# Side chain by side chain: a minibinder for phosphoadenosine phosphosulfate reductase

The target is a bacterial phosphoadenosine phosphosulfate reductase.

Target sequence: MTVIPIQTLSPFDEIRQNIADEYLSMAQHYPWIVTFSGGKDSTLVAHLVFEMLLLLPPSLRQRNVYFVSNDTLVESPLVVQHMRNALNTILNAAEIFRLPVTGEVTVPKLQETFWTLLIGKGYPTPNRSMRWCTDRLKIQPTSGYIKQKVDENGAAIIVLGVRKDESSTRKASIERHQNLENSNLTPHNDLPNAFVYRPIVDLSTDDVWEFLATNNPPWGGTHGDLIRLYREAAGGECPIVLSQEEAPGCGTNSSRFGCWTCTVVNKDRSLQGFVDVGKTEFLPLIEFRDWLVEIRNKPEYRQMERRNGRVEYKNGQHIPGPFTVEARKMMLDKLLEVQAAFGAELISDKEIEWIKQTWAKDVINAHSRSKK

Starting binder: MEEALLDVVREYSDYFDDWPLDERIRAFAPALNGGNVDAFDIDPDDRALVRRAIARVEREREAAA

Structure prediction before any mutation:
Amino acid sequence: MTVIPIQTLSPFDEIRQNIADEYLSMAQHYPWIVTFSGGKDSTLVAHLVFEMLLLLPPSLRQRNVYFVSNDTLVESPLVVQHMRNALNTILNAAEIFRLPVTGEVTVPKLQETFWTLLIGKGYPTPNRSMRWCTDRLKIQPTSGYIKQKVDENGAAIIVLGVRKDESSTRKASIERHQNLENSNLTPHNDLPNAFVYRPIVDLSTDDVWEFLATNNPPWGGTHGDLIRLYREAAGGECPIVLSQEEAPGCGTNSSRFGCWTCTVVNKDRSLQGFVDVGKTEFLPLIEFRDWLVEIRNKPEYRQMERRNGRVEYKNGQHIPGPFTVEARKMMLDKLLEVQAAFGAELISDKEIEWIKQTWAKDVINAHSRSKK
Amino acid sequence: MEEALLDVVREYSDYFDDWPLDERIRAFAPALNGGNVDAFDIDPDDRALVRRAIARVEREREAAA
Repeated sequence: MTVIPIQTLSPFDEIRQNIADEYLSMAQHYPWIVTFSGGKDSTLVAHLVFEMLLLLPPSLRQRNVYFVSNDTLVESPLVVQHMRNALNTILNAAEIFRLPVTGEVTVPKLQETFWTLLIGKGYPTPNRSMRWCTDRLKIQPTSGYIKQKVDENGAAIIVLGVRKDESSTRKASIERHQNLENSNLTPHNDLPNAFVYRPIVDLSTDDVWEFLATNNPPWGGTHGDLIRLYREAAGGECPIVLSQEEAPGCGTNSSRFGCWTCTVVNKDRSLQGFVDVGKTEFLPLIEFRDWLVEIRNKPEYRQMERRNGRVEYKNGQHIPGPFTVEARKMMLDKLLEVQAAFGAELISDKEIEWIKQTWAKDVINAHSRSKK
Repeated sequence: MEEALLDVVREYSDYFDDWPLDERIRAFAPALNGGNVDAFDIDPDDRALVRRAIARVEREREAAA
């Protein structure tokens, strides 16, 4: 009769060993950049990385680990509050334990926020086929940070909490890279000298939640606040149902921790979940977002001319220009009313100032074109 | 598929004329596969297709000027 050791039945024993092995491999001056959104997957990775560092002898903790979060400045307010609080808790505990862990929250450039692009420049709202928001609000700030660390150290390892089970798009991307190379580290497609490590790639959604529900974080407390946040954002529905949606990433139907301003989805899912459990202060935000979706294709809100000054058609259908200055002023006025009703900042004074400067430049440029 | 991508680029590219090419590619990559794209790590074949679409539209705009 053969006794099967319990540890051979747990995928987390192998993952823990792999994380330690990868941390100790390669040149120790190449940092790890652990992306931390505050969601379930990135929280699990943060948990495992922090745990590994605590278990290593201090003499082996030579590699710097950077926890990097992104705040689009238009995240769901409760979600961004959770993310920032969780990151601060992790970083404070890391300092107490003297771990080689620091962190940063990246934000969009002032001239490239959701508000300065939409209200300032009249950018059409993002849709399923065109998403300027993902690039400007999420990718650019994070990629800029990674490029800086690569420049300083020669290379960097990006530690991602992505899983094949997350979506069909994510699964296909991961499998293409695995079929070509070893799955432990792969070169990043867009960032030279950046390598990607996916420590939880083979876990199911159920594996992630079971771990978080049954294991306390090494920085203290419980994962209970995270679990409650997911339940409230989904309106009390099981997260597994939401994870069965197609296409991961910003603006998909399966997105939970998205921007409250997202116009890619037909209905907001995260703020509505909070309203459903009694947080009615989010109703004005939902109504404003729905209004942005409503007006984006109405000709009275859009300029006849493109930004290049031309009037263009496709198959007899007019291709509209930016939102009119009148529409942009209306957007700002309504947003300020929403902000007053909400009772917390939704647009900064610096953003408002930049918007007004942008409007002034547009008047000068239009005047110059008309004199030709 | 390529025609749908070109239509999206024609409609929106003038908003991004001041963006570096790689950043414009990320804005338009969702036009492929019904938005089923990993924007953080775009497939090289998809990136090449979007790059060609952007270049085609720029040539069309130059020819029309």

Every structure and binding outcome here comes from computation, and none from measurement.

## Helix 2 and the loop beyond it

How do E23S and I42Q affect recognition of the target? In the starting binder, E23 forms a salt bridge with target R136 and hydrogen-bonds to Q140, but sits near the acidic D135. The binder's I42 backbone bonds to target N189.

Predicted recognition improves, so this variant becomes the reference, the design that replacements are made on and compared with. S23 hydrogen-bonds to target D135, R136 and Q140, while Q42 makes only glancing contact. Relief of charge repulsion may explain the gain, though the replacements are not tested separately.

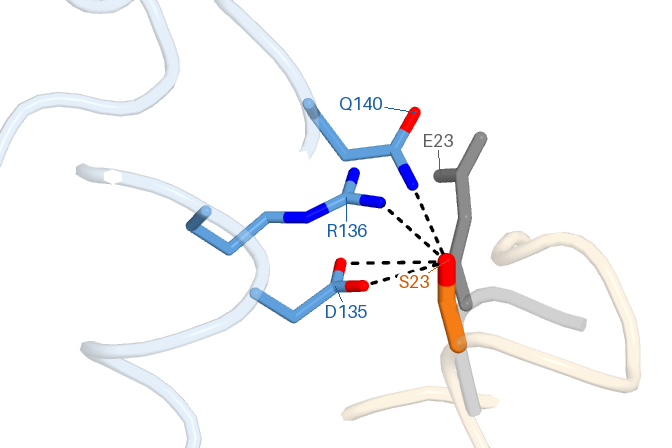
E23S beside target D135, R136 and Q140, with the old side chain gray, the new one orange and target residues blue. Dashes in these pictures mark polar contacts in a single prediction; the text follows the consensus of the predictions, so the two can differ.

Should we expect R26K and A31I to leave binding intact? Binder R26 pairs with target D135 and D190 and rests against I139, while A31 shares a backbone hydrogen bond with target S129.

Predicted binding changes greatly for the worse. K26 keeps only the D190 salt bridge, and I31 touches S129 without the backbone bond. Lysine may be unable to span both acids as arginine does, and isoleucine may crowd the target loop.

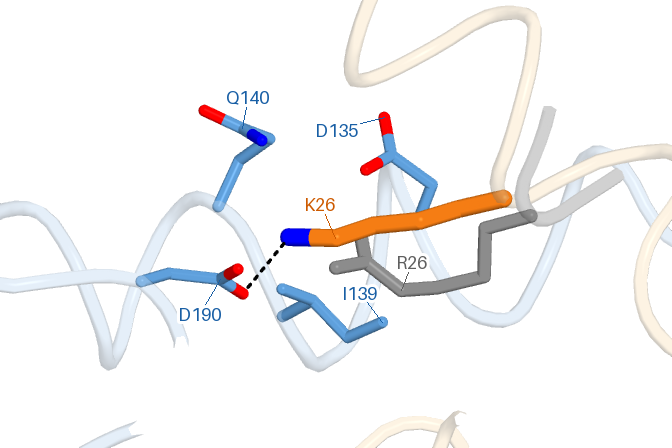
R26K among target D135, I139, Q140 and D190.

## The helices facing target M130

Which is predicted to bind more tightly, the reference or a variant with D14E and F16A? On helix 1, D14 pairs with target R306, and F16 nestles against target Y123, M130 and W132.

The reference leads by a wide predicted margin. E14 retains the salt bridge, but A16 only grazes M130. Removing a ring from this hydrophobic patch is the likelier cause.

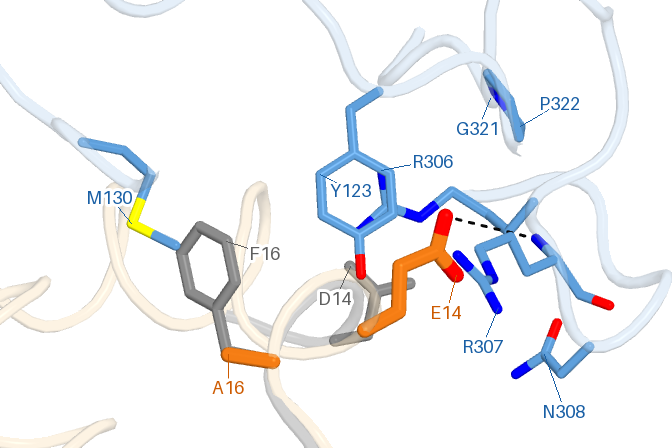
D14E and F16A near target Y123, M130, R306 and R307.

Is predicted binding lost with A27Y and A39D? Binder A27 bonds backbone to backbone with target R131, and A39, in the loop after helix 2, brushes target T169.

Yes, predicted binding declines sharply. No reliable complex emerges, so the new contacts are unknown. Tyrosine may be too large for a place where the backbones meet, although the added charge could also matter.

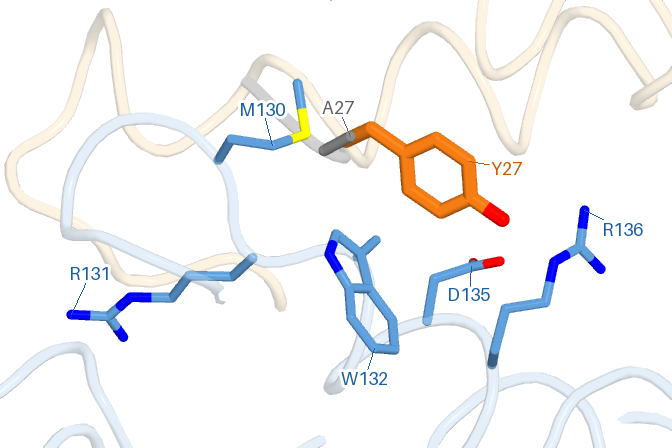
A27Y beside target M130, R131 and W132.

Would E11Q, Y12T and Q42D be expected to make the binder hold on any differently? E11 contacts target R306 and I319, while Y12 lies against target P124 and M130 and hydrogen-bonds to N127. Binder Q42 is peripheral.

Yes, it is predicted to bind far more weakly, and its placement becomes uncertain. Threonine has a hydroxyl but lacks tyrosine's reach and broad ring, making Y12T a plausible suspect among the three.

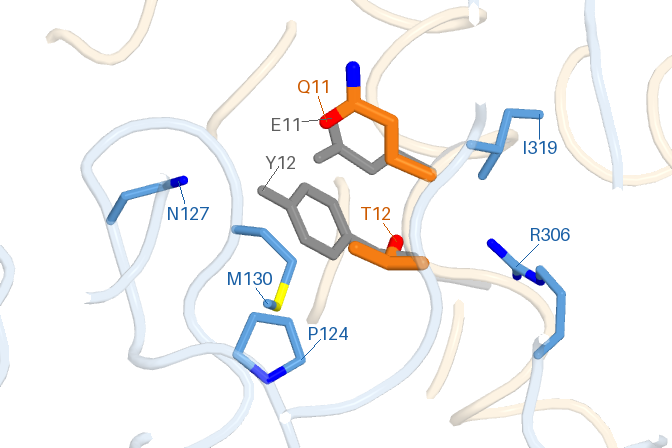
Y12T and E11Q with target P124, N127, M130, R306 and I319.

How should a variant with P30N, A31K and A39Q be ranked? Binder P30 rests on target S129, M130 and R131, A31 meets S129, and A39 scarcely reaches T169.

The prediction puts it far below the reference, with no trustworthy binding arrangement. Proline and alanine offer compact nonpolar surfaces, which longer polar side chains probably cannot reproduce against this target loop.

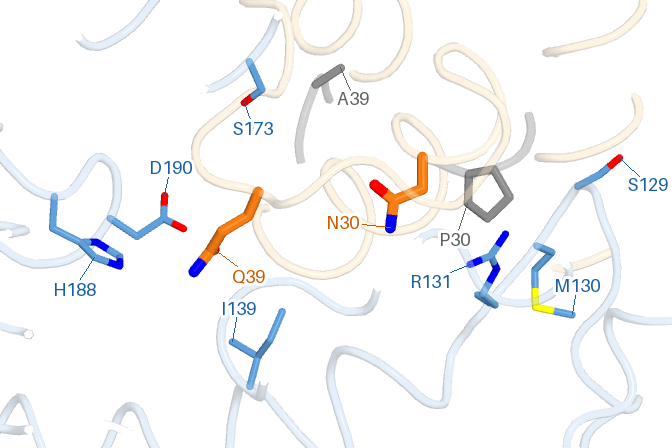
A39Q and P30N laid onto the earlier design's pose, near target S129, M130, R131 and S173.

What do Y12R and F28I do to recognition? Both original rings lean on target M130, and Y12 also engages P124 and N127.

Predicted recognition suffers badly, and the binder cannot be placed with confidence. Methionine packs well against aromatic rings, so removing both may dismantle the binder's grip around M130.

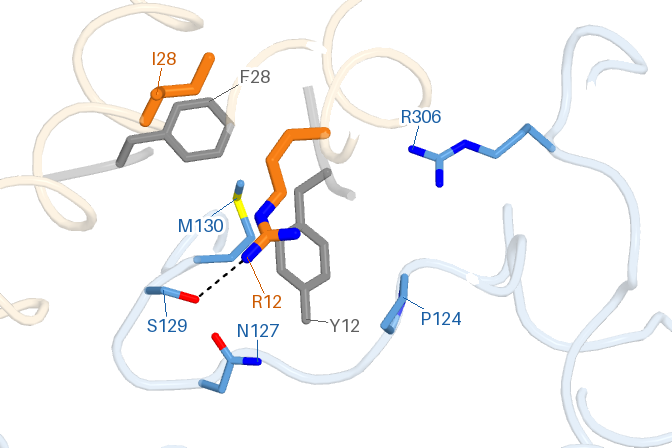
Y12R and F28I around target P124, N127 and M130.

## Position 27 and the loop before helix 3

Should A27V, D38P and Q42I be expected to change binding? A27 has its backbone bond to target R131, D38 forms a salt bridge with target R170, and Q42 skims the surface near target R176.

Yes, for the better in the prediction, and all three enter the reference. V27 keeps the backbone bond and adds packing against target M130, R131 and W132. P38 gives up the salt bridge, and I42 has no lasting contact. Valine plausibly fills space that alanine leaves open, but binder F40 also gains contact with target I139, so the credit may be shared.

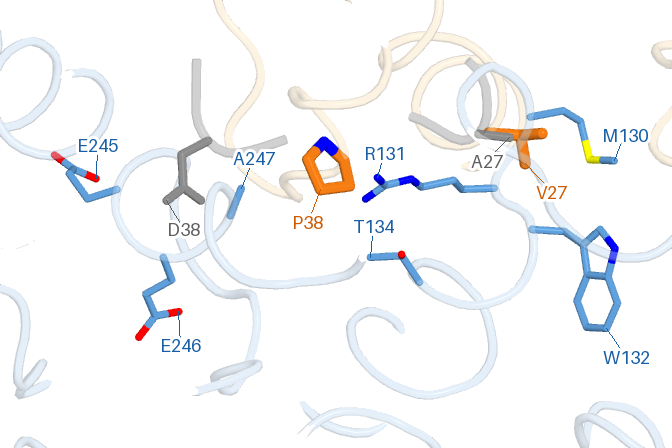
A27V and D38P with target M130, R131, W132 and A247.

Which is expected to bind more tightly, this new reference or a variant with P38D and A39V? Binder P38 and A39 only brush target A247, with A39 also grazing I139.

The variant comes out ahead in the prediction, and it becomes the reference. The restored D38 pairs with target R170 and hydrogen-bonds to S173, while V39 settles against target T134. Complementary charge and a little more hydrophobic surface may together seat the loop better.

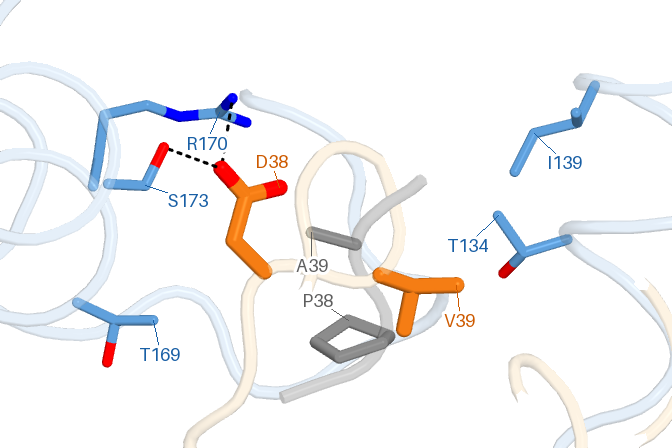
P38D and A39V near target T134, R170 and S173, with the old binder laid onto the new pose.

## The aromatic side chains and their neighbours

Is modelled binding lost with Y15H and W19Y? Binder Y15 fits among target Y123, P124, R307 and P322 and bonds to the G321 backbone. W19 lies against target Y123, W132 and R136.

No, predicted binding is preserved, and the reference stays. H15 keeps most of the packing and hydrogen-bonds to R307. Y19 loses W132 but gains a hydrogen bond to Y123. The smaller rings seem to make an even trade.

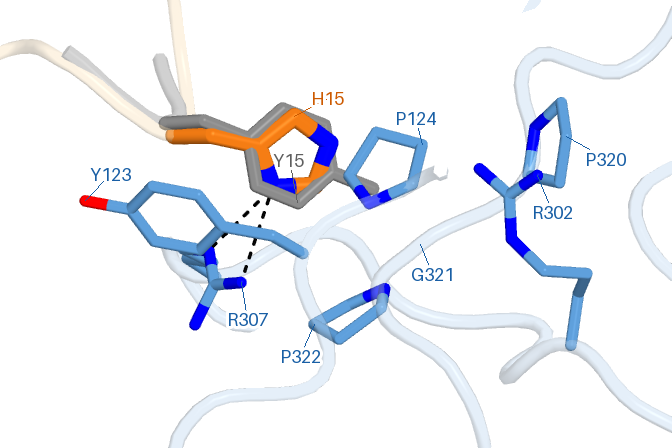
Y15H among target Y123, P124, R307 and P322.

Would V27K, F40V and R61Y alter predicted binding? V27 sits against target M130 and W132, F40 covers target T134 and I139, and R61 on helix 3 just reaches target R310.

Yes, modelled binding is much weaker, and no dependable structure of the complex results. Placing a charge against a hydrophobic patch could be costly, as could shrinking F40.

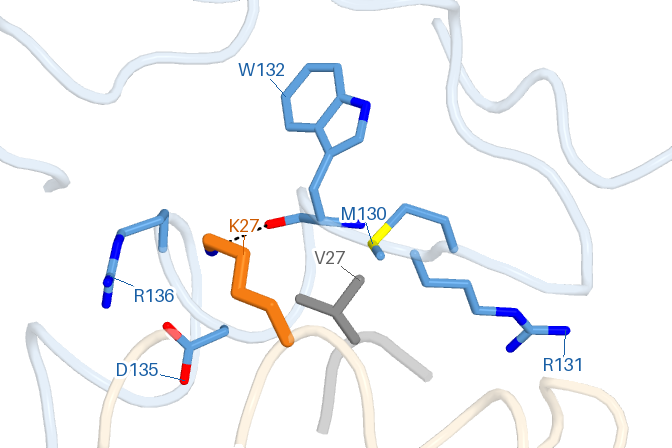
V27K beside target M130, R131 and W132.

Where does a variant with Y12M and F28N rank? These binder rings both contact target M130, with Y12 reaching P124 and N127 too.

It is predicted to fall far below the reference. The binder shifts, M12 holds only M130, and N28 finds no consistent partner. This again suggests that aromatic packing matters here, without showing which ring matters more.

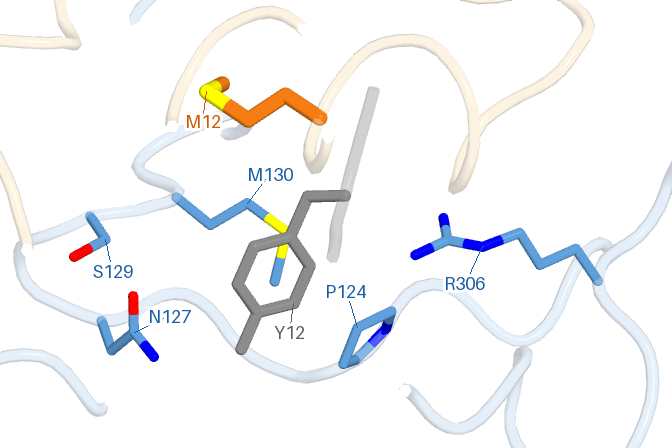
Y12M with target P124, N127 and M130.

How does recognition respond to V8R, Y15R and A64I? V8 touches target S129, Y15 occupies the site lined by target P124, R307 and P322, and A64 hardly meets target R310.

Predicted recognition suffers greatly, leaving the binding geometry unresolved. The target carries R302, R306 and R307 near helix 1, so extra arginines may be repelled, though no contacts are available to confirm it.

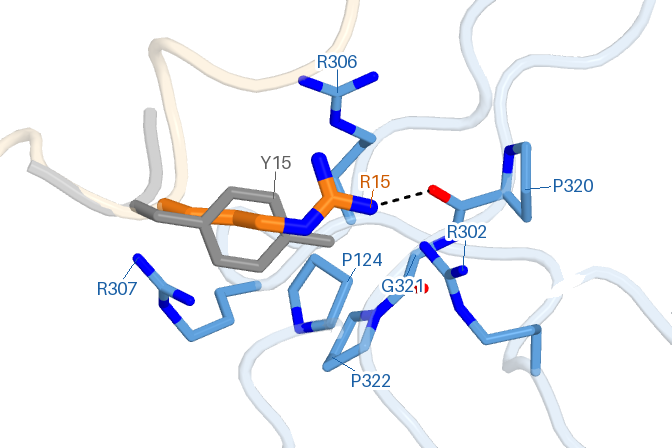
Y15R near target P124, R302, R306 and R307.

Should we expect Y12V, V37T and P44Q to leave binding intact? Y12 engages target P124, N127 and M130, V37 grazes target T169, and P44 rests against target R176.

They change predicted binding for the worse. V12 loses the N127 hydrogen bond and only skims P124 and M130. T37 remains marginal, and Q44 gives up the R176 contact. Valine is probably too short to stand in for tyrosine, though losing the proline may contribute.

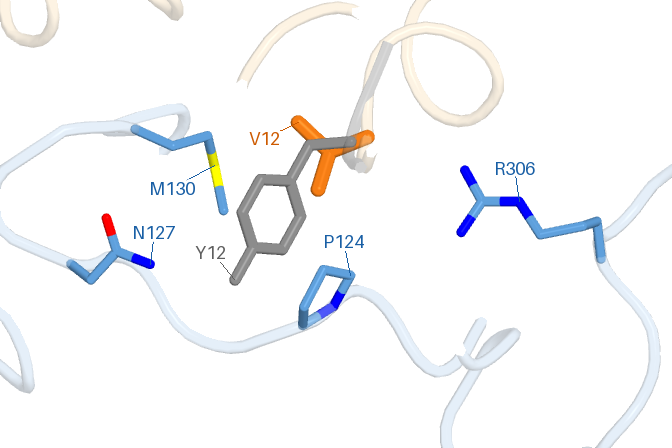
Y12V with target P124, N127, M130 and R306.

## Along helices 1 and 2

Which has the tighter predicted binding, a variant with S23R and A31H or the reference? S23 hydrogen-bonds to target D135, R136 and Q140, and A31 has its backbone bond to target S129.

The reference is predicted to bind far more tightly. R23 keeps a bond to Q140 but brings positive charge close to R136. H31 still bonds to S129, though no longer backbone to backbone. With both an acid and a base nearby, position 23 may suit a neutral residue best, and histidine's bulk could add to the penalty.

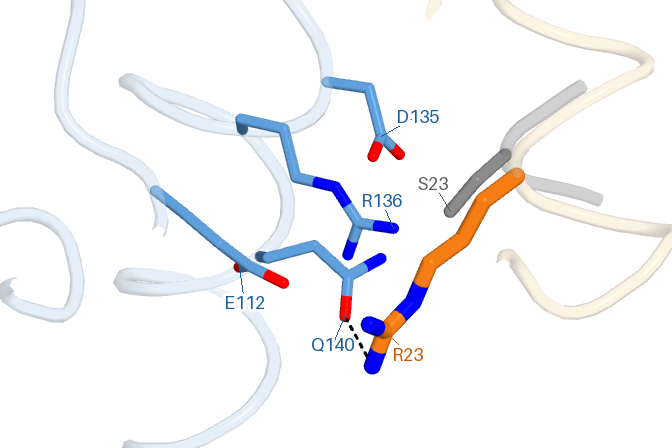
S23R beside target D135, R136 and Q140.

Is computed binding lost with Y15L and W19M? Y15 lies against target Y123, P124, R307 and P322, and W19 against target Y123, W132 and R136.

No, it holds about steady in the prediction, and the reference is unchanged. L15 fits against target P124, R306, G321 and P322, while M19 retains Y123 and R136. Nonpolar bulk appears sufficient at these positions, even without rings.

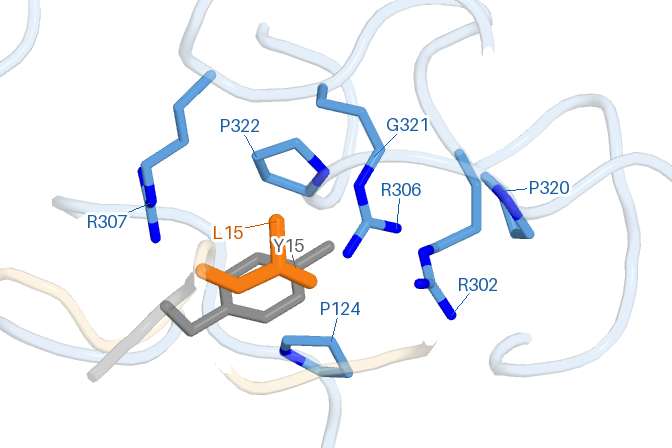
Y15L among target P124, R306, G321 and P322.

Would D7A and A31V make any difference to modelled binding? Binder D7 forms a salt bridge with target K314, and A31 bonds to the backbone of target S129.

Yes, predicted binding is weaker. A7 has no stable contact, and V31 touches S129 without the backbone bond. The lost charge pair or crowding at position 31 could be responsible. The backbone bond alone is a doubtful explanation, since it also disappears in the improved variant that introduces A27V.

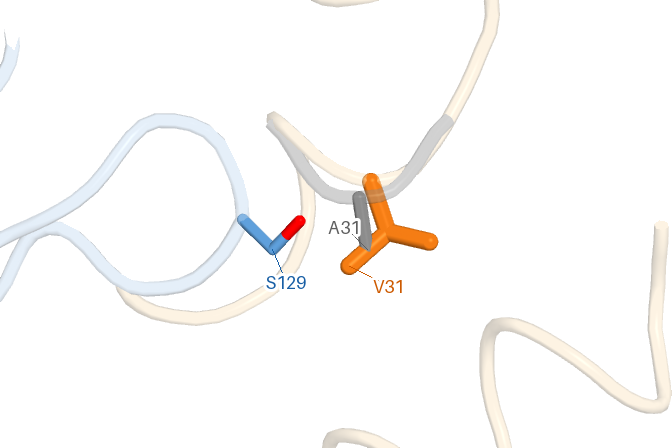
A31V beside target S129.

## The whole interface

The best design is the variant that adds P38D and A39V, and its predicted binding is far better than that of the start. Because positions 38 and 42 return to their original residues, its net replacements are E23S, A27V and A39V.

Final binder: MEEALLDVVREYSDYFDDWPLDSRIRVFAPALNGGNVDVFDIDPDDRALVRRAIARVEREREAAA

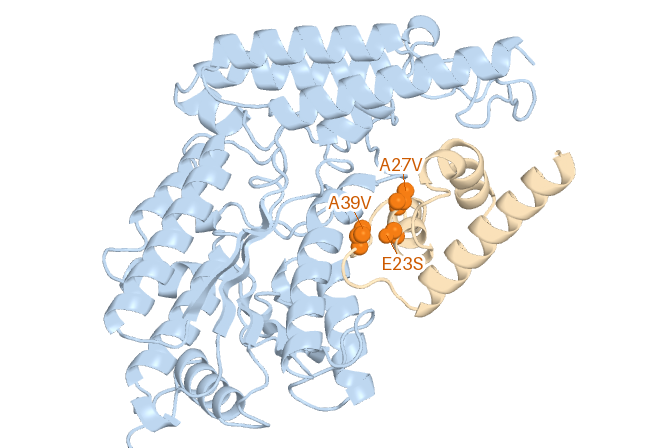
The final complex, with the target pale blue, the binder pale orange and side chains that differ from the start as orange spheres.

The predictions favor a hydrophobic cluster around target M130, built from aromatic rings at binder positions 12, 16 and 28 and a valine at 27. Positions 15 and 19 are more forgiving, accepting smaller rings or sizeable nonpolar chains. In the binder's loop, V39 and F40 supply hydrophobic cover for target T134, with F40 extending to I139.

Around this core, the favored design has a small, neutral hydrogen bonder at 23, an arginine at 26 between target D135 and D190, and acids at 7, 14 and 38 facing target K314, R306 and R170. It keeps P30 and A31 compact beside target S129.

Since replacements always come in groups, these preferences are inferences. Still, the predictions argue against stripping the rings around target M130, enlarging binder residue 31, putting a large or charged side chain at 27, or bringing like charges together at 15 or 23.